Q: Which surface of the rhodanese-like domain-containing protein from Winogradskyella does this 91-residue minibinder cover? Here are the two starting sequences.

Target: MGLLDILFGKKTNSIETYLDNDAIVLDVRTQKEFDAFHFENVVHIPISELKSRVNEVKQRNKPVIAHCKSGVRSARAVSILKANGIDAINGGGLPAMQNVLQ

Starting binder: SSKEEVRRILRREVAKDRKIFDRFRAFVERRAKDEGLSENEVKIILQQFAQALYEKKRGTLRRLAKEKGLSEKEVDELYTELERMFESMLQ

Structure prediction before any mutation:
Amino acid sequence: MGLLDILFGKKTNSIETYLDNDAIVLDVRTQKEFDAFHFENVVHIPISELKSRVNEVKQRNKPVIAHCKSGVRSARAVSILKANGIDAINGGGLPAMQNVLQ
Amino acid sequence: SSKEEVRRILRREVAKDRKIFDRFRAFVERRAKDEGLSENEVKIILQQFAQALYEKKRGTLRRLAKEKGLSEKEVDELYTELERMFESMLQ
Repeated sequence: MGLLDILFGKKTNSIETYLDNDAIVLDVRTQKEFDAFHFENVVHIPISELKSRVNEVKQRNKPVIAHCKSGVRSARAVSILKANGIDAINGGGLPAMQNVLQ
Repeated sequence: SSKEEVRRILRREVAKDRKIFDRFRAFVERRAKDEGLSENEVKIILQQFAQALYEKKRGTLRRLAKEKGLSEKEVDELYTELERMFESMLQ
């Protein structure tokens, strides 16, 4: 079993598990990025605003899959969410999310 | 300033991470040809590796920010800069 198989399979399973548990998808890209393209039925809060707006996410009382373009900004988003008691995972970038959301 | 000192440390460490990342990219691209991985699968794998490197540097930034007494605003600005460095790595 190669390293590539382990990394790829593990990520997809985690996202699907959260989706199965009614997780919300949180897009933390800029407004400009969001306006150009975004998945349907996602919550949008740019990473720069997330700390001040975290209660909007907390009030939904659901697990969260945070994503951005490449998964780097959403790694910070997950840290912010977890620090506020929100169950969250990094959904990664657009390619990973496209695989699981179509 | 303390912020500039932290930025300089992070830039130096990210330069080392870029070398590691470039070797990993070459490995993944070679294995993808042999294993029949799609371009999308390669992007996911490379993004996951960059995320892991970023997580380690974010830990470094948090530690240095505490040691140097950086404000929350200064830390957020450095997070933004660090994120841009790793996103550039993926280009």

A: The binder lays its helices across three neighbouring patches of the target. One is greasy: Leu4 and Phe8 near the start of the chain, with Pro95 and Ala96 close to its end. The second is the loop of Ser70 and Gly71, leading into a helix with Val72, Arg73, Ala75, Arg76 and Ser79. The third is the positive charge of Lys51. The starting binder meets the first mainly with Leu37, Asn40, Ile44 and Ile45, the second with Gln51, Tyr54, Glu83, Phe86 and Glu87, and the third with Glu72 and Asp76. All of this, structures and outcomes alike, comes from computer modelling, and no laboratory test has checked it.

Q: Take the first variant: Gln47 to Arg, Glu83 to Ile and Glu87 to Asp, all in the binder. What happens?

A: In the starting design, Gln47 packs against the target's Ser70 and Pro95. Glu83 lies against Val72, Arg73 and Arg76, with a salt bridge to Arg76, and Glu87 forms a salt bridge with Arg73. The variant comes out far behind in the prediction, so the starting design remains the best design so far. The model no longer places the binder with confidence, which leaves no new contacts to read and no way to say which replacement is responsible.

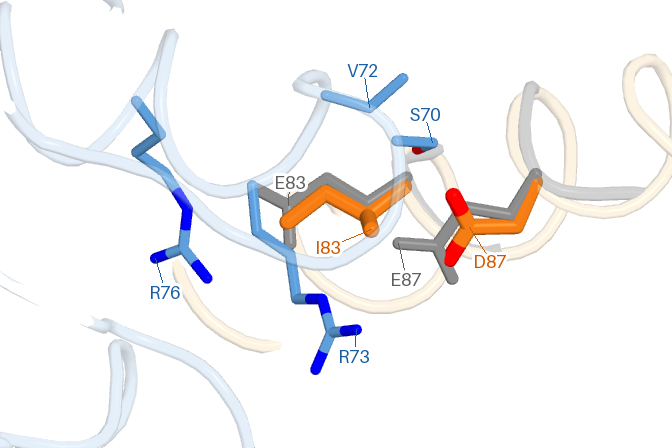
Binder replacements Glu83 to Ile and Glu87 to Asp, laid onto the earlier design's pose, with target residues Ser70, Val72, Arg73 and Arg76; old side chains are gray, new ones orange and target residues blue. Dashes in these pictures mark polar contacts in a single prediction; the text counts only contacts that most of the models share.

Q: Next, Asn40 to Phe, Gln48 to Lys and Glu72 to Arg?

A: Asn40 packs on the target's Pro95 and hydrogen-bonds to that residue's backbone and to Asn99. Gln48 rests on Lys11, and Glu72 forms a salt bridge with Lys51. The prediction puts this variant far behind, and it is not kept. Phe40 still packs on Pro95 and Asn99 but without the hydrogen bonds, while Lys48 shifts to Phe8. Arg72 now sets positive charge near positive Lys51, a likely part of the problem, though three replacements share the result.

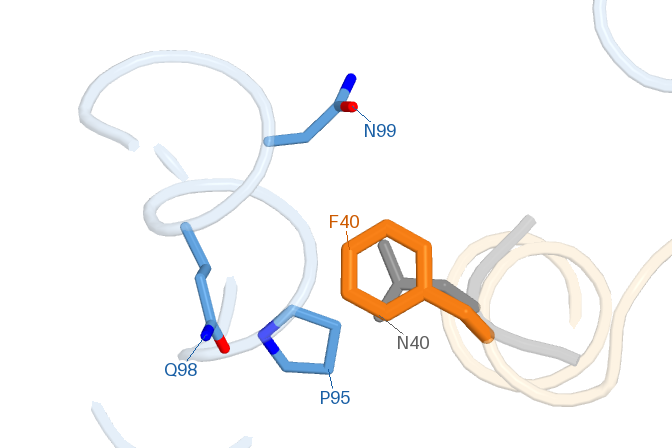
Binder replacement Asn40 to Phe, with target residues Pro95, Gln98 and Asn99.

Q: What about Glu41 to Gln, Glu55 to Val and Glu83 to Ile, again on the starting design?

A: Glu41 packs on the target's Phe8, Glu55 only grazes Ala75, and Glu83 has the contacts with Val72, Arg73 and Arg76 already described. This variant comes out ahead in the prediction and becomes the best design so far. Ile83 covers the same three target residues without the salt bridge, and the binder's Asp76 now pairs with Arg76 as well as Lys51. Gln41 has no steady contact, and Val55 grazes Ala75 as before. A greasy side chain plausibly suits Val72, but the gain belongs to the trio. Ile83 was also in the first variant, so it is unlikely to explain that result by itself.

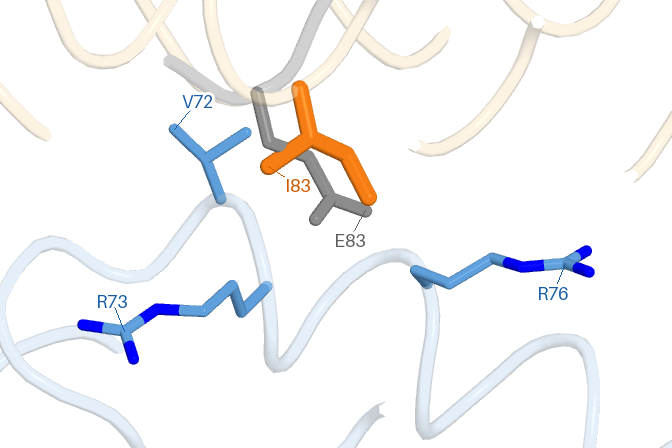
Binder replacement Glu83 to Ile, with target residues Val72, Arg73 and Arg76.

Q: On that new best, Phe86 to Leu and Glu87 to Gln?

A: Phe86 packs on the target's Val72. Glu87 touches Val72 and Arg73 and forms a salt bridge with Arg73. With both replaced, the variant falls far behind in the prediction, and the best design so far stands. No trustworthy placement remains to inspect. Leu is smaller than Phe and not aromatic, and Gln lacks the charge that pairs with Arg73; either loss could matter, and the two are not separated.

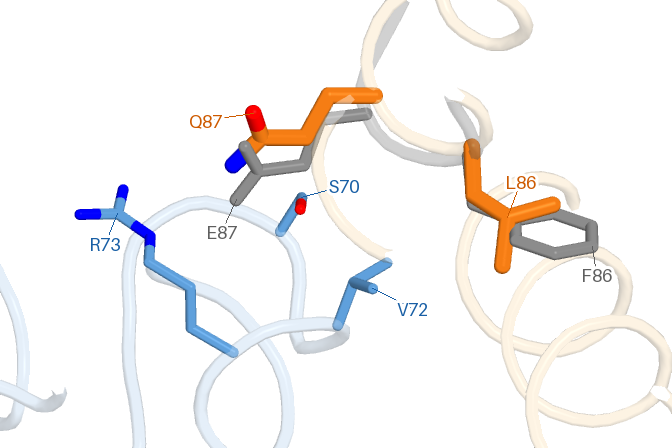
Binder replacements Phe86 to Leu and Glu87 to Gln, laid onto the earlier design's pose, with target residues Ser70, Val72 and Arg73.

Q: And Arg58 to Gln with Leu90 to Met?

A: Arg58 hydrogen-bonds to the target's Ser79 and to the backbone of Ala75, while Leu90 just grazes Ser70 and Val72. Here the variant comes out ahead in the prediction, so both replacements are carried forward. Gln58 keeps the hydrogen bond to Ser79, and Met90 packs more firmly on Ser70. Ile83 loses its contact with Arg73, and Glu87 its contact with Val72. Removing a positive charge from beside an arginine-bearing helix may help, though Met90 could contribute too.

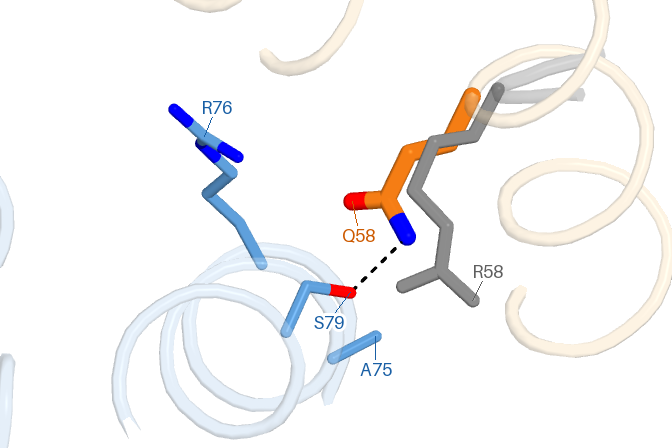
Binder replacement Arg58 to Gln, with target residues Ala75, Arg76 and Ser79.

Q: Now Tyr54 to Arg and Ile83 to Thr?

A: Tyr54 packs on the target's Val72, Ala75 and Arg76, and Ile83 on Val72 and Arg76. The variant lands far behind in the prediction and is dropped. Its pose is too uncertain to show replacement contacts. Arg54 would bring positive charge towards Arg76, and Thr83 is smaller and more polar than Ile, so the pair probably weakens this patch, in proportions that cannot be assigned.

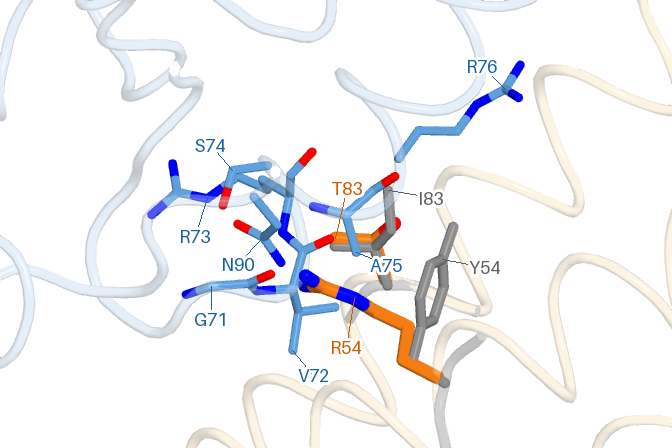
Binder replacements Tyr54 to Arg and Ile83 to Thr, laid onto the earlier design's pose, with target residues Gly71, Val72, Arg73, Ser74, Ala75, Arg76 and Asn90.

Q: Gln48 to Glu, Tyr54 to Trp and Asp76 to Thr?

A: Gln48 grazes the target's Lys11, Tyr54 holds the patch just described, and Asp76 forms salt bridges with Lys51 and Arg76. Again the prediction places the variant far behind, and the best design so far is unchanged. The model offers no reliable new contacts. Thr76 cannot supply the negative charge that Asp76 does, which may be costly, but the larger Trp54 is an equally open suspect.

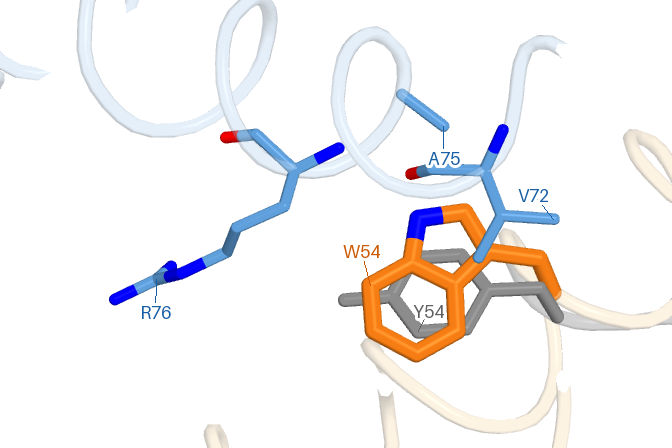
Binder replacement Tyr54 to Trp, laid onto the earlier design's pose, with target residues Val72, Ala75 and Arg76.

Q: Leu37 to Phe, Phe86 to His and Glu87 to Gln?

A: Leu37 packs on the target's Leu4, Phe86 on Val72, and Glu87 on Arg73, with its salt bridge. Far behind once more in the prediction, the variant is set aside, and its binding pose is unclear. His86 is more polar than Phe against Val72, and Gln87 again gives up the charge facing Arg73. Those are reasonable suspicions, but the bulkier Phe37 came along with them.

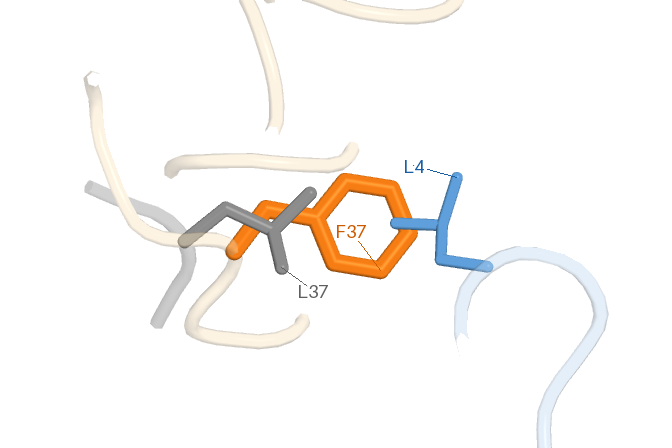
Binder replacement Leu37 to Phe, laid onto the earlier design's pose, with target residue Leu4.

Q: Asn40 to Tyr and Glu72 to Met?

A: In the best design so far, Asn40 packs on the target's Pro95 without the earlier hydrogen bonds, and Glu72 keeps its salt bridge with Lys51. The replacements leave the variant far behind in the prediction, so neither is adopted. The model does not settle on a pose. Met72 has no charge to offer Lys51, a probable loss, while the effect of the larger Tyr40 cannot be told apart from it.

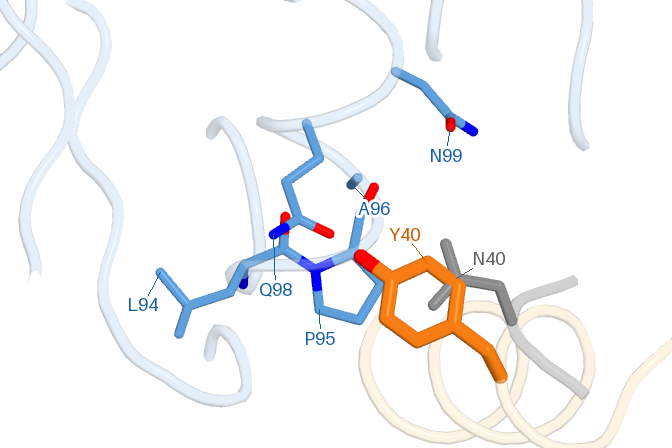
Binder replacement Asn40 to Tyr, laid onto the earlier design's pose, with target residues Leu94, Pro95, Ala96, Gln98 and Asn99.

Q: Tyr54 to Phe and Thr60 to Val?

A: Tyr54 packs on the target's Val72, Ala75 and Arg76; Thr60 has no steady contact with the target. This variant comes out level with the best design so far in the prediction, which therefore stays. Phe54 touches the same three residues, Val60 still touches nothing steadily, and the binder's Gln58 gains a contact with Arg76. The ring of residue 54 seems to matter more than its hydroxyl group.

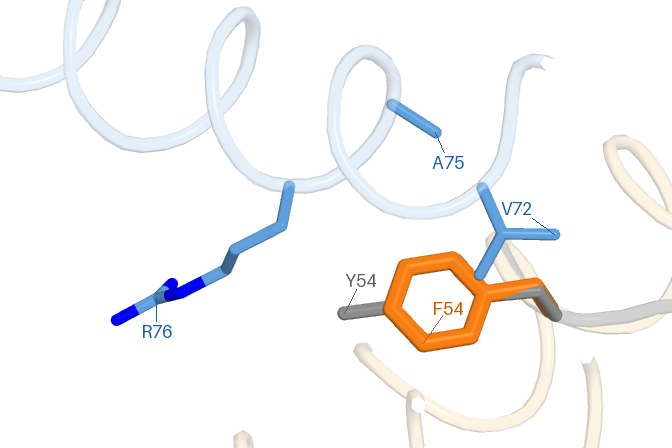
Binder replacement Tyr54 to Phe, with target residues Val72, Ala75 and Arg76.

Q: Glu35 to Arg and Ile45 to Met?

A: Glu35 only brushes the target's Leu4, while Ile45 packs on Leu4 and Phe8. The prediction separates this variant from the best design so far by next to nothing, and the latter is retained. Arg35 makes no steady contact, and Met45 packs on the same two residues as Ile45. Both are greasy side chains of useful size, which probably explains the tie.

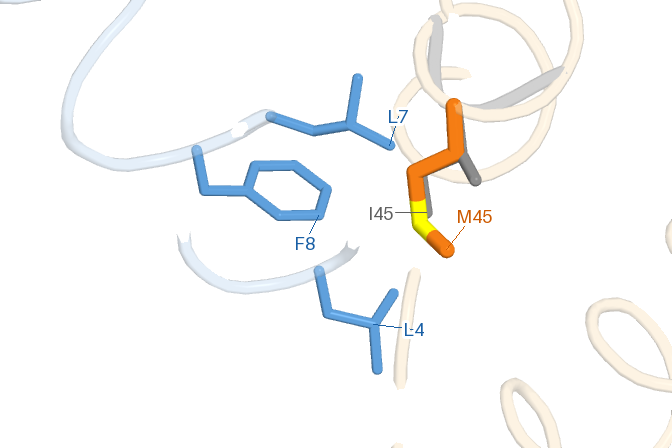
Binder replacement Ile45 to Met, with target residues Leu4, Leu7 and Phe8.

Q: Gln58 to Asp, Glu72 to Asn and Asp76 to Leu?

A: Gln58 hydrogen-bonds to the target's Ser79, Glu72 pairs with Lys51, and Asp76 pairs with both Lys51 and Arg76. The variant comes out far behind in the prediction and goes no further. It has no dependable pose. Lys51 would lose both of its negatively charged partners at once, the likeliest reason, though Asp58 may also play a part.

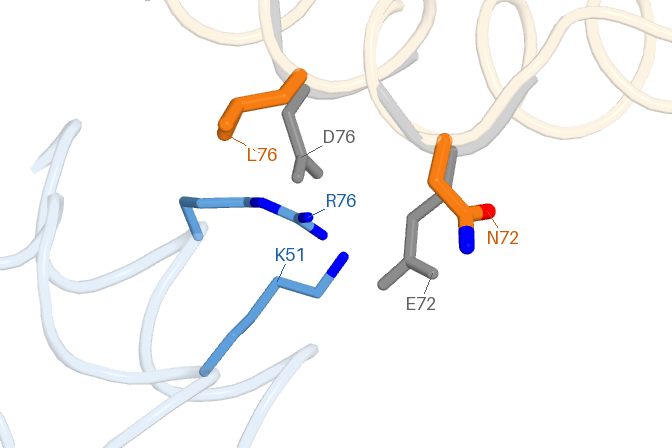
Binder replacements Glu72 to Asn and Asp76 to Leu, laid onto the earlier design's pose, with target residues Lys51 and Arg76.

Q: Asn40 to Trp, Ile44 to Val and Tyr54 to Leu?

A: Asn40 packs on the target's Pro95, Ile44 on Phe8, Pro95 and Ala96, and Tyr54 on Val72, Ala75 and Arg76. In the prediction this variant is far behind, and the best design so far holds its place. No contacts can be read with confidence. Leu54 lacks the aromatic ring that Phe54 preserved, a plausible weakness, but bulky Trp40 and the smaller Val44 are not ruled out.

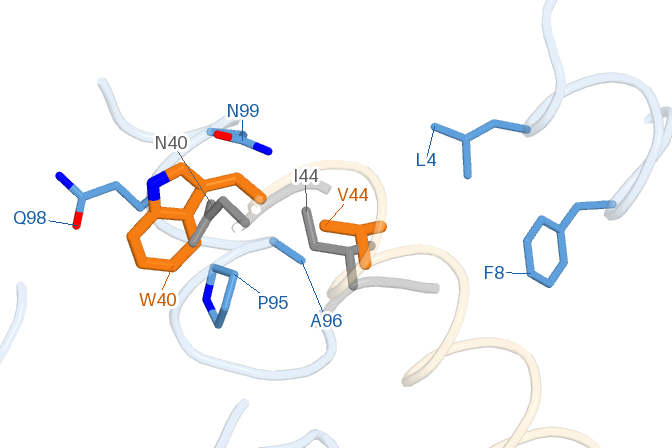
Binder replacements Asn40 to Trp and Ile44 to Val, with target residues Leu4, Phe8, Pro95, Ala96, Gln98 and Asn99.

Q: Gln47 to Asp and Ile83 to Val?

A: Gln47 packs on the target's Ser70 and Pro95, and Ile83 on Val72 and Arg76. The outcome is a near tie in the prediction, so nothing is carried forward. Asp47 keeps Ser70 but loses Pro95, while Val83 touches Val72, Arg73 and Arg76. Val is another branched, greasy side chain, which probably lets it stand in for Ile.

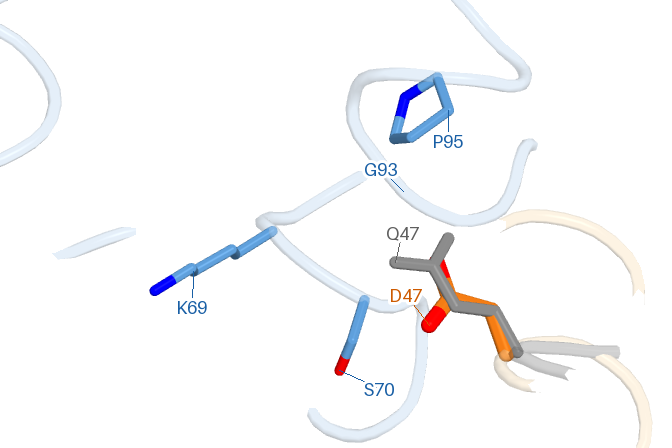
Binder replacement Gln47 to Asp, with target residues Lys69, Ser70, Gly93 and Pro95.

Q: Glu35 to Asp, Asn40 to His and Gln51 to Leu?

A: Glu35 grazes the target's Leu4, Asn40 packs on Pro95, and Gln51 packs on Gly71 and hydrogen-bonds to the backbone of Ser70. This variant comes out behind in the prediction, plainly but not drastically, and is not kept. His40 gains hydrogen bonds to the backbone of Pro95 and to Asn99. Leu51 merely grazes Gly71, Ala75 and Asn90, Tyr54 loses Arg76, and Asp35 has no steady contact. Leu cannot replace Gln51's hydrogen bond, which may outweigh the gains at His40.

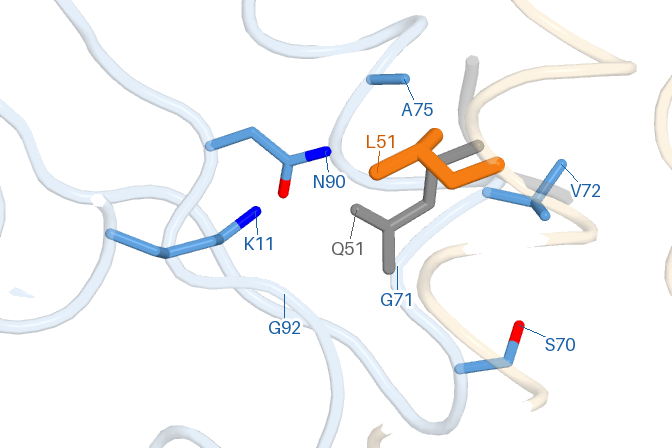
Binder replacement Gln51 to Leu, with target residues Lys11, Ser70, Gly71, Val72, Ala75, Asn90 and Gly92.

Q: Asn40 to Leu and Met90 to Leu?

A: Asn40 packs on the target's Pro95 and Met90 on Ser70. The variant matches the best design so far in the prediction without displacing it. Leu40 still packs on Pro95, and Leu90 returns to grazing Ser70 and Val72. Gln48 gains Lys11 and Glu87 gains Val72, while Gln58 loses its hydrogen bond to Ser79. Greasy Leu40 probably suits Pro95 well enough, and these small gains and losses may roughly cancel.

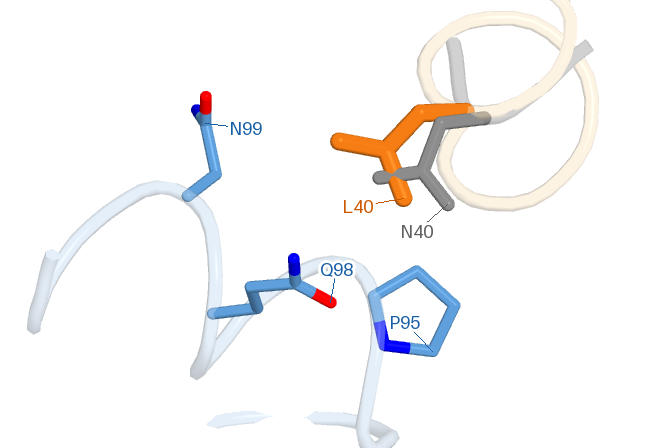
Binder replacement Asn40 to Leu, with target residues Pro95, Gln98 and Asn99.

Q: Lys43 to Met and Tyr79 to Asp?

A: Lys43 packs on the target's Pro95, and Tyr79 on Arg76. There is no real difference in the prediction, and the best design so far remains. Met43 still packs on Pro95. Asp79 stays against Arg76 and adds a salt bridge, Thr80 gains a hydrogen bond to Arg76, and Gln48 gains Lys11. Negative charge at 79 can probably make up for the lost aromatic ring.

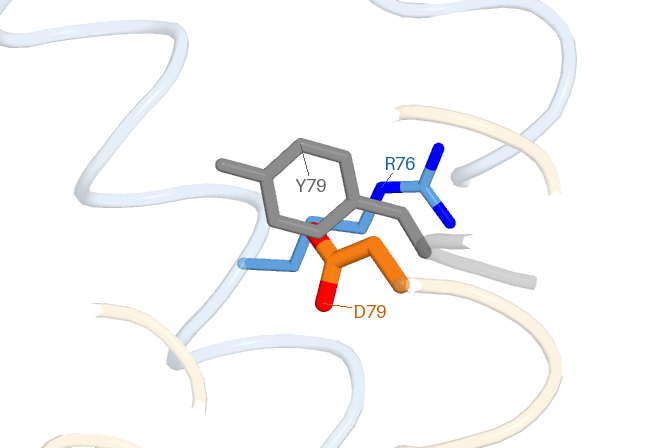
Binder replacement Tyr79 to Asp, with target residue Arg76.

Q: And Lys43 to Leu with Gln48 to Phe?

A: Lys43 packs on the target's Pro95, and Gln48 just grazes Lys11. This one also draws level in the prediction, so it does not replace the best design so far. Leu43 keeps Pro95, Phe48 packs more fully on Lys11, and Gln51 gains a hydrogen bond to Asn90. The contacts do not explain why these additions bring no predicted advantage.

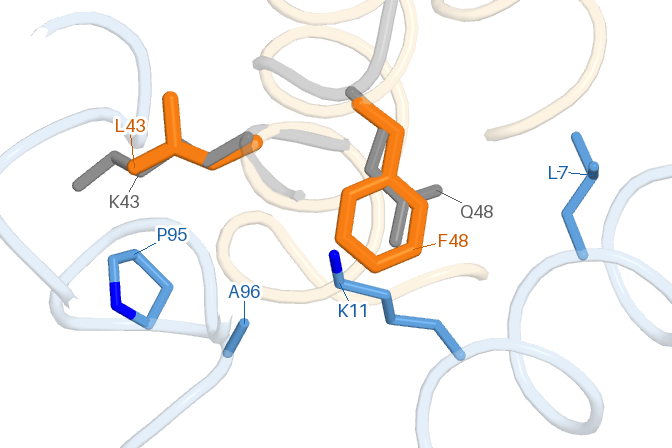
Binder replacements Lys43 to Leu and Gln48 to Phe, with target residues Leu7, Lys11, Pro95 and Ala96.

Q: Which design finishes as the overall best?

A: It is the one carrying Glu41 to Gln, Glu55 to Val, Arg58 to Gln, Glu83 to Ile and Leu90 to Met. It comes out far ahead of the starting design in the prediction, with a confidently modelled interface.

Final binder: SSKEEVRRILRREVAKDRKIFDRFRAFVERRAKDEGLSENQVKIILQQFAQALYVKKQGTLRRLAKEKGLSEKEVDELYTELIRMFESMMQ

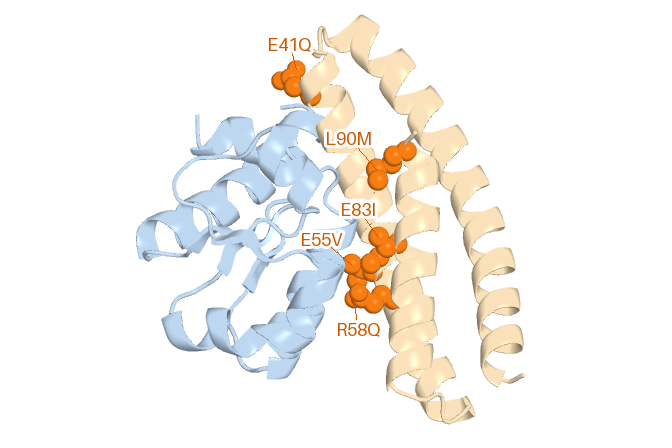
The whole final complex, with the target in pale blue, the binder in pale orange and the side chains that differ from the start as orange spheres.

Q: So what does this target want from a binder?

A: Around Val72 and Arg76, the predictions favor an aromatic ring at binder position 54, either Tyr or Phe, and a branched greasy residue at 83, either Ile or Val. Arg, Trp and Leu at 54, and Thr at 83, appear only in variants that fall far behind, always with other replacements. Phe86 and Glu87 are best left alone on present evidence, since every variant that changes them does badly, though neither is tested by itself.

Lys51 calls for negative charge, from Glu72 and Asp76. Each variant that removes either one falls far behind, again in company. Arg76 accepts Tyr or Asp at 79. Gln51 suits the Ser70 loop by hydrogen bonding, and Gln58 can do the same with Ser79.

On the greasy patch, Leu37 and Ile44 are the safer choices, and 45 takes Ile or Met. Position 43 is tolerant, with Lys, Met and Leu all packing on Pro95. At 40, Asn or Leu is favored over Phe, Tyr or Trp, although the large aromatics are never tried alone.

The main things to avoid are positive charge facing Lys51 or the arginines, and giving up several anchoring contacts at once.